Biochemist: The target is the lysozyme inhibitor LprI-like N-terminal domain-containing protein from Methylophaga, represented by this sequence: MKKIISFSLFVLFSPLAQAQSLCPMTNADAMQACLDGKLQSAIDEMVSDLTIIKQRHAENDALLKSLELSQQTWDAYRKTQCLNVYQTWQNNAQQQAVTASCAIELTRQRNQFLQDYYLK

The starting minibinder is: QRVDDGATREEAEEVARAAVAGDPSYLKYSKRQTVAALLAVRGNSSLSSEFRRAAFLPLMLLD

Predicted structure:
Amino acid sequence: MKKIISFSLFVLFSPLAQAQSLCPMTNADAMQACLDGKLQSAIDEMVSDLTIIKQRHAENDALLKSLELSQQTWDAYRKTQCLNVYQTWQNNAQQQAVTASCAIELTRQRNQFLQDYYLK
Amino acid sequence: QRVDDGATREEAEEVARAAVAGDPSYLKYSKRQTVAALLAVRGNSSLSSEFRRAAFLPLMLLD
Repeated sequence: MKKIISFSLFVLFSPLAQAQSLCPMTNADAMQACLDGKLQSAIDEMVSDLTIIKQRHAENDALLKSLELSQQTWDAYRKTQCLNVYQTWQNNAQQQAVTASCAIELTRQRNQFLQDYYLK
Repeated sequence: QRVDDGATREEAEEVARAAVAGDPSYLKYSKRQTVAALLAVRGNSSLSSEFRRAAFLPLMLLD
């Protein structure tokens, strides 16, 4: 009973733990450089998938315009949401790591949605 | 080593310093060039930690 409760119920939602899982360095500068790279890679993957989606629907101009608008709206959401995280963590040594984790997670979630609904 | 966007290391530092300062002179460079410059300075251990940390917010907003 105790083992099941400990295993199932206490997975913490911690953006710092997520950043440390992505980039398990003890040196803060090395961790930040790694997180910068993880975000850039997530964005590159999303852009690559968007390119494929646009190629598959090249004849549907109305869909392409709506897709571009939805992507611009999502990007504005990602930036403003992660700026809110940035401000919430002001004066915290982990501010940049937590903010990078926010951006990485939202970008990966967006790309998962693009894959599931457009690239089946 | 040179920055892959065609800028020298000196150009990358100049672009990144303008972006950190909010100096609009960085806008003469493309978004991609500015992102590459910010990444290059953040990975350059010979630059001050203060400057590398300050380059985070511009990078986040452009990247």

Structural biologist: The structures and the effects on binding are all computed estimates, with no experimental test behind them.

Biochemist: Is the R42Y variant going to bind the target worse than the starting design?

Structural biologist: Yes, it is predicted to bind far worse. Arg42, on the binder's third helix, lies against the target's Asp36, forms a salt bridge with it and hydrogen-bonds to the target's Gln96. With tyrosine there, no reliable bound arrangement emerges. Tyrosine can hydrogen-bond but has no positive charge to offer aspartate, which may explain the loss. Arg42 stays.

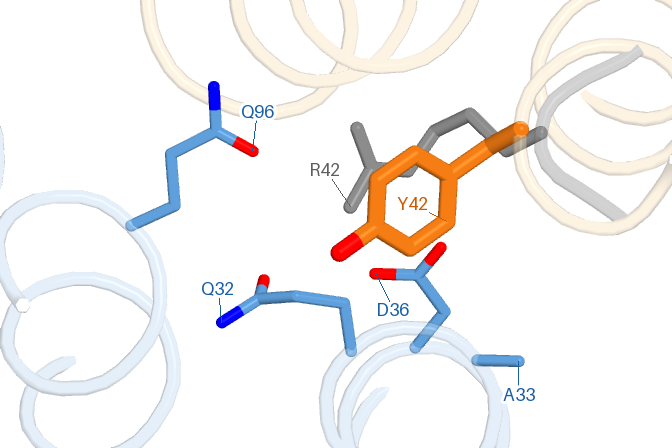
R42Y is overlaid on the earlier design's pose, with the old side chain gray, the new one orange and target residues Gln32, Ala33, Asp36 and Gln96 blue. Throughout, dashed lines are the polar contacts of just the one model drawn; the text follows the consensus of the predictions, so the two can differ.

Biochemist: Briefly: L39F and binding?

Structural biologist: It improves predicted binding. The binder's Leu39, also on helix 3, rests against the target's Gln40. Phenylalanine keeps that contact and reaches the target's Asp36, Leu39 and Ile43 as well. The broad ring probably covers this partly hydrophobic helix face better. The binder's Arg42 stops packing against Asp36 but keeps the salt bridge. This becomes the best design so far.

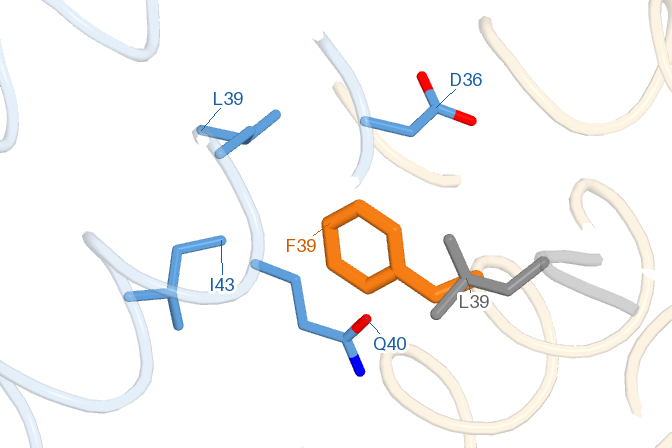
L39F is shown with the target's Asp36, Leu39, Gln40 and Ile43.

Biochemist: I'm curious whether D4Q+F56L leaves the target bound more firmly than the best design so far does.

Structural biologist: No, less firmly, according to the prediction. Phe56, on binder helix 4, sits among the target's Tyr86, Gln96, Thr99 and Ala100. Leucine loses Ala100, although the binder's Arg53 and Met60 gain packing against target Gln96 and Ala103, respectively. In a binder loop, Asp4 only grazes the target's Asp44, and glutamine makes no lasting contact. Leucine may underfill the ring's space, but the effects of the two swaps can't be separated. Neither is kept.

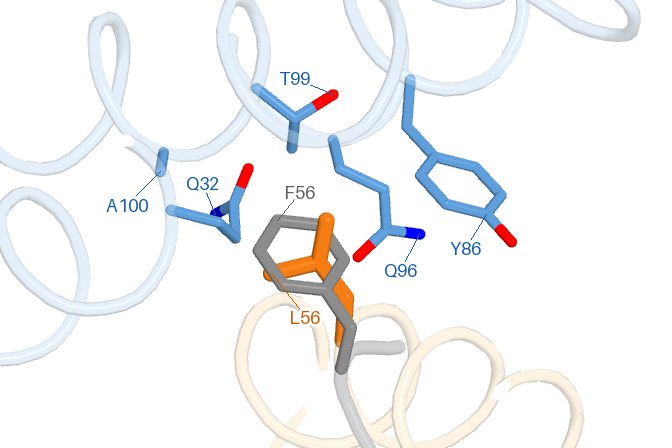
F56L appears among target residues Gln32, Tyr86, Gln96, Thr99 and Ala100.

Biochemist: What is the expected binding outcome of R53L+L57V?

Structural biologist: Greatly diminished binding is expected. Both positions are on binder helix 4, where Arg53 has a backbone hydrogen bond with the target's Gln96 and Leu57 leans on the target's Tyr86. The variant can't be placed on the target with confidence. Valine is shorter and less suited to a helix, and losing arginine removes a charge, so either swap could be responsible. Both are dropped.

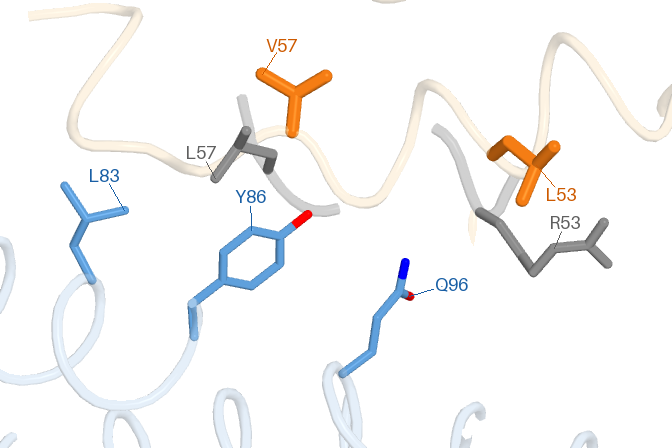
R53L+L57V is laid onto the earlier design's pose beside target Leu83, Tyr86 and Gln96.

Biochemist: Would R42H make the binder better?

Structural biologist: Probably not; it looks far worse in the prediction. No dependable complex emerges to show what replaces arginine's links to target Asp36 and Gln96. Histidine is shorter and mostly uncharged at neutral pH, so it likely can't sustain the salt bridge. The binder keeps Arg42.

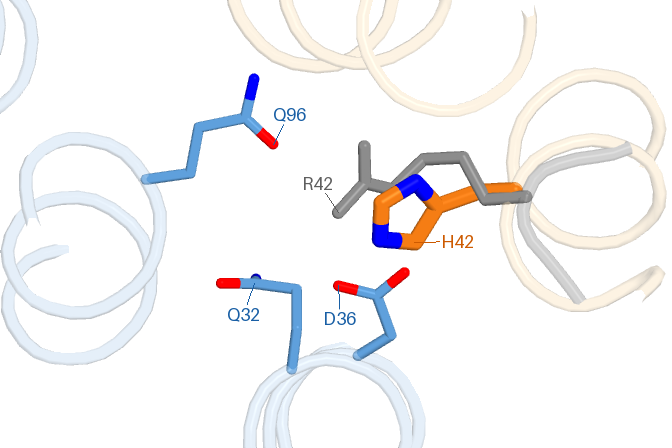
R42H is superimposed on the earlier design's pose with target Gln32, Asp36 and Gln96.

Biochemist: Is binding to the target preserved in the R42A variant?

Structural biologist: No, predicted binding is sharply reduced, and the binder's placement is again uncertain. Alanine's methyl group can supply neither the salt bridge to target Asp36 nor the hydrogen bond to Gln96. Since a small residue fares badly too, crowding by a ring is unlikely to be the whole story with tyrosine and histidine. All three lack arginine's long, charged side chain, which is retained.

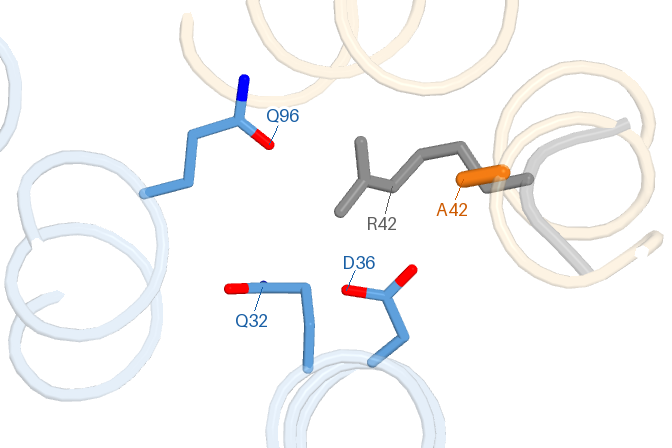
R42A is set on the earlier design's pose near target Gln32, Asp36 and Gln96.

Biochemist: Is the S49K+D63L variant going to bind the target worse?

Structural biologist: No, it is predicted to bind better. Ser49 on binder helix 4 has no stable contact, whereas lysine forms a salt bridge with the target's Asp29. At the binder's C-terminus, Asp63 gives up a salt bridge to target Lys79, and leucine settles against target Leu39 and Ile43, a chemically suitable hydrophobic patch. Meanwhile, binder Phe39 loses touch with Ile43, and binder Met60 loses a backbone hydrogen bond to target Arg78. Either swap could supply the gain, and both go into the best design so far.

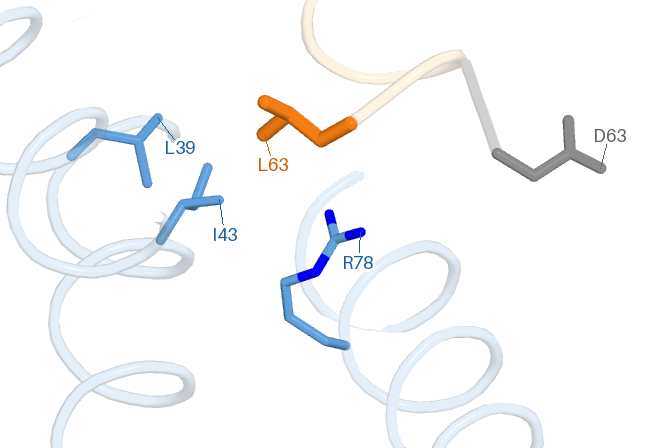
D63L is shown with target Leu39, Ile43 and Arg78, the old binder laid onto the new pose.

Biochemist: Briefly: F56Y and binding?

Structural biologist: It severely impairs modelled binding. Tyrosine still lies against the target's Tyr86, Gln96 and Thr99. It no longer packs against Ala100, but it hydrogen-bonds to the backbone of Gln96 and Ala100. The binder's Arg2 and Lys49 also gain packing against target Asp44 and Asp29, respectively. Those contacts don't readily explain so large a drop. Perhaps the hydroxyl fits awkwardly, or shedding its water costs more than the new bonds repay. Phe56 stays.

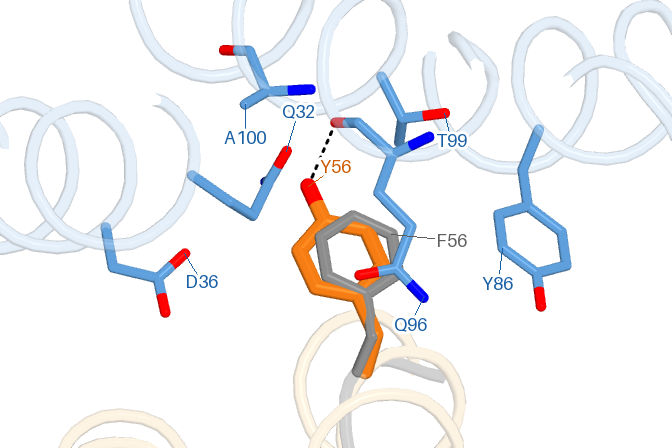
F56Y is drawn with the target's Gln32, Asp36, Tyr86, Gln96, Thr99 and Ala100.

Biochemist: Does L57Y+M60S leave the target bound more firmly than the best design so far does?

Structural biologist: No, the predicted hold is much weaker. On binder helix 4, Leu57 meets the target's Tyr86 and Met60 meets its Thr99. The variant has no trustworthy bound structure, so its contacts are unknown. Tyrosine might crowd the interface, or the small, polar serine might leave a gap. Neither swap goes forward.

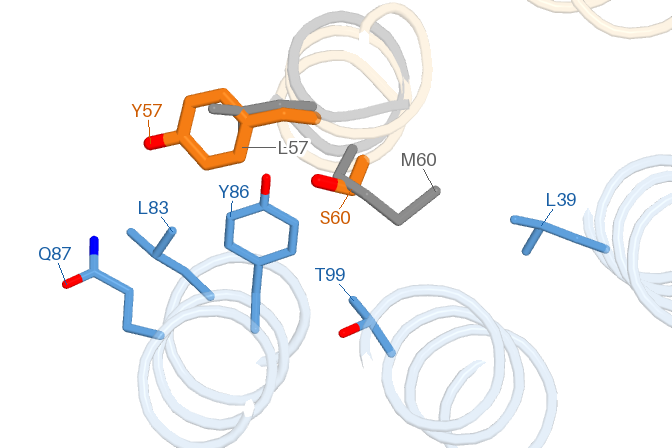
L57Y+M60S appears with target Leu39, Leu83, Tyr86, Gln87 and Thr99.

Biochemist: What is the expected binding outcome of T34V?

Structural biologist: Binding is expected to be about unchanged. Position 34 is on binder helix 3, but neither threonine nor the similarly shaped valine touches the target consistently. Trading a hydroxyl for a methyl group seems to matter little there, and Thr34 remains.

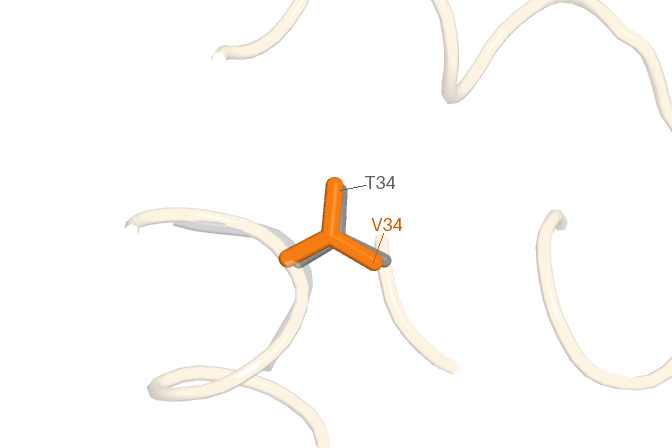
T34V is shown with no target residue close enough to draw.

Biochemist: Would F39V+F56T make the binder better?

Structural biologist: Probably not; the prediction is far worse. Binder Phe39 covers the target's Asp36, Leu39 and Gln40, while binder Phe56 fits against its Tyr86, Gln96, Thr99 and Ala100. With small, branched residues replacing both rings, the binder finds no convincing position. Lost hydrophobic surface is a likely cause, though each swap's share is unknown. Both phenylalanines stay.

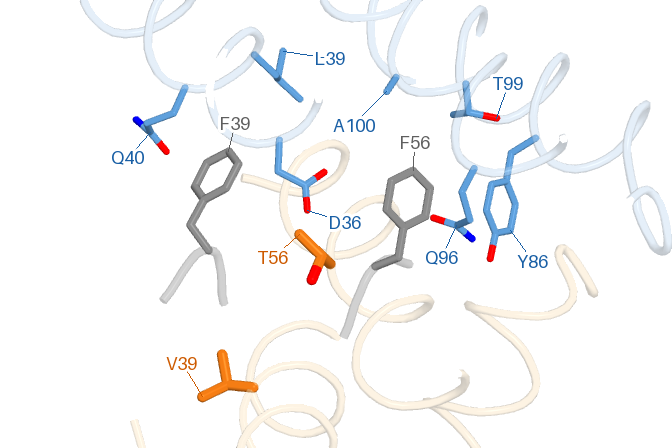
F39V+F56T is drawn with target Asp36, Leu39, Gln40, Tyr86, Gln96, Thr99 and Ala100.

Biochemist: Is binding to the target preserved in the D4R variant?

Structural biologist: Yes, predicted binding is essentially preserved. In the best design so far, this binder loop residue has no persistent contact with the target, and arginine gains none. That is probably why even a charge reversal is tolerated. Asp4 is left in place.

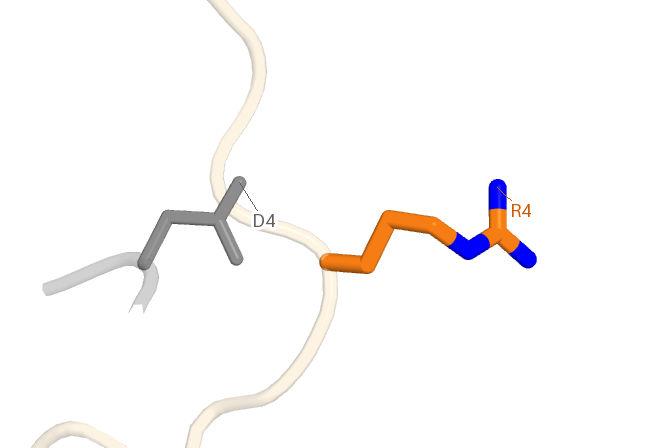
D4R is shown with the old binder laid onto the new pose and no target residue near enough to include.

Biochemist: Is the K49I variant going to bind the target worse?

Structural biologist: No, it is predicted to bind about equally. Binder Lys49 forms a salt bridge with the target's Asp29, which isoleucine merely brushes. The bridge therefore seems to add little, as is common when charged groups can interact with water instead. Lys49 stays, since the swap brings no clear gain.

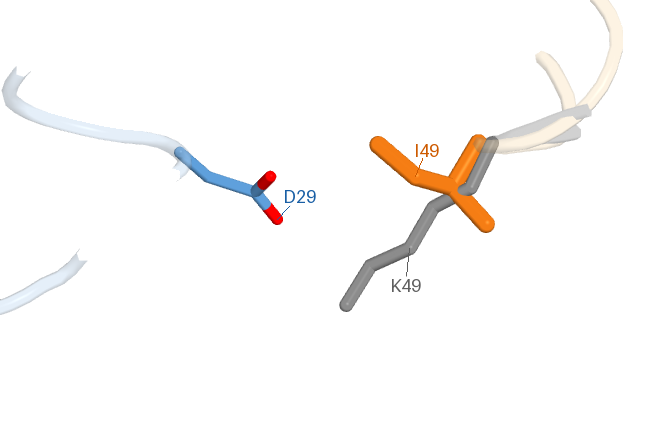
K49I appears beside the target's Asp29.

Biochemist: Briefly: M60I and binding?

Structural biologist: It improves computed binding. Like methionine, isoleucine at this helix 4 position rests against the target's Thr99, and it adds a backbone hydrogen bond with target Arg78. Elsewhere, binder Lys31 gains a salt bridge to target Asp75, and binder Leu61 now packs against target Lys79 in place of a backbone hydrogen bond to it. A more compact, less flexible hydrophobic side chain may let the helix seat more favorably. M60I joins the best design so far.

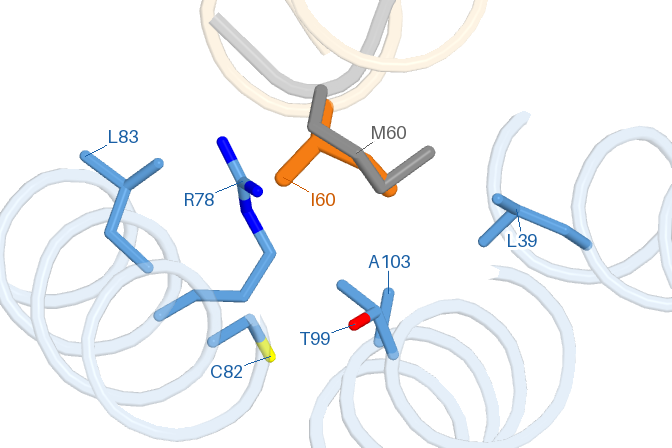
M60I is shown among target Leu39, Arg78, Cys82, Leu83, Thr99 and Ala103.

Biochemist: I'm curious whether F39I+L57I leaves the target bound more firmly than that design does.

Structural biologist: No, far less firmly in the prediction. Binder Ile39 still meets the target's Asp36 and Gln40, but misses the target's Leu39, which phenylalanine reaches. Binder Ile57 touches target Tyr86 just as leucine does. The lost hydrophobic contact fits the earlier benefit of a ring at 39, but isoleucine's different branching at 57 could also hurt. Neither swap is adopted.

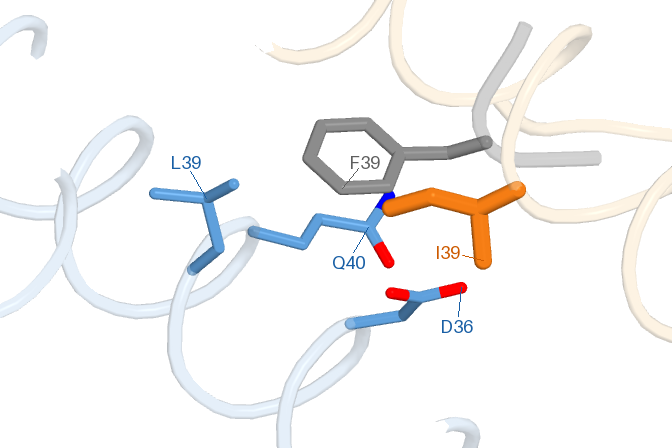
F39I is drawn with the target's Asp36, Leu39 and Gln40.

Biochemist: What is the expected binding outcome of R42Y, now made in the best design so far?

Structural biologist: Much weaker binding is expected, as in the starting design. Arginine still links to target Asp36 and Gln96, and the tyrosine variant again can't be positioned reliably. The gains elsewhere apparently don't compensate for losing Arg42, so it stays.

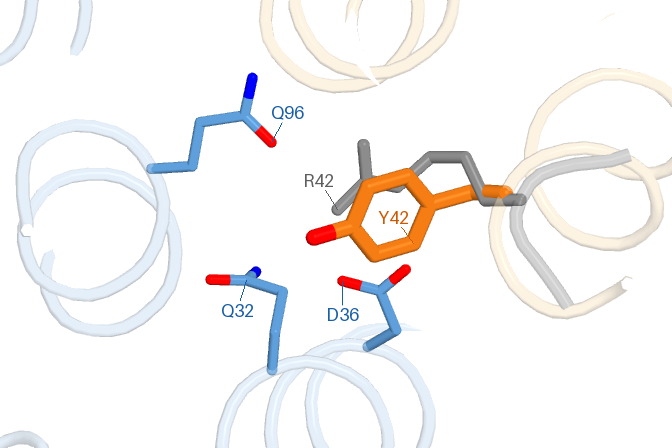
R42Y is overlaid on the earlier design's pose alongside target Gln32, Asp36 and Gln96.

Biochemist: Would A21S+T34V make the binder better?

Structural biologist: Probably not; predicted binding looks about the same. Ala21 is on binder helix 1 and Thr34 on helix 3, and neither position engages the target steadily before or after the swaps. These modest changes in polarity seem to fall outside the interface, and neither is carried forward.

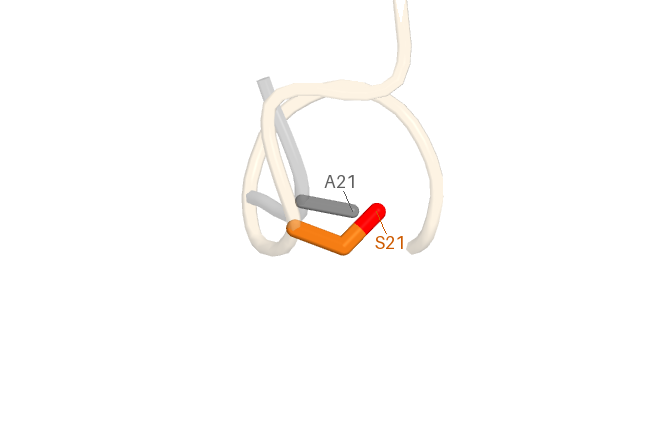
A21S is shown with no target residue within drawing distance.

Biochemist: Which design ranks best overall?

Structural biologist: The one carrying L39F+S49K+M60I+D63L. It is predicted to bind far better than the start, and its interface is modelled with confidence. Its sequence is: QRVDDGATREEAEEVARAAVAGDPSYLKYSKRQTVAALFAVRGNSSLSKEFRRAAFLPLILLL

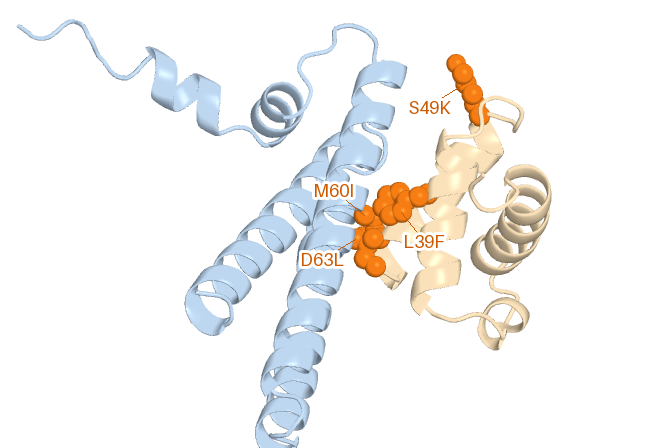
The whole final complex has the target in pale blue, the binder in pale orange and the side chains that differ from the start as orange spheres.

Biochemist: What does this target want from a binder?

Structural biologist: The predictions favor hydrophobic packing from binder helices 3 and 4, together with a well-placed positive charge. On helix 3, that means arginine at 42 to reach the target's Asp36 and Gln96, and phenylalanine at 39 to cover its Asp36, Leu39 and Gln40. On helix 4, they favor phenylalanine at 56 against the target's Tyr86, Gln96, Thr99 and Ala100, and isoleucine over methionine at 60, beside its Thr99.

Leucine at binder position 63 appears to suit the target's Leu39 and Ile43, and the binder's Arg53 and Leu57 look worth keeping, although the evidence for all three comes from paired swaps. Binder position 49 accepts lysine or isoleucine, and positions 4, 21 and 34 seem to offer some freedom.

The predictions argue against tyrosine, histidine or alanine at 42, and against tyrosine at 56 despite its added hydrogen bonds. They also disfavor every pair of swaps here that replaces Phe39 or Phe56 with something smaller, as well as R53L+L57V and L57Y+M60S.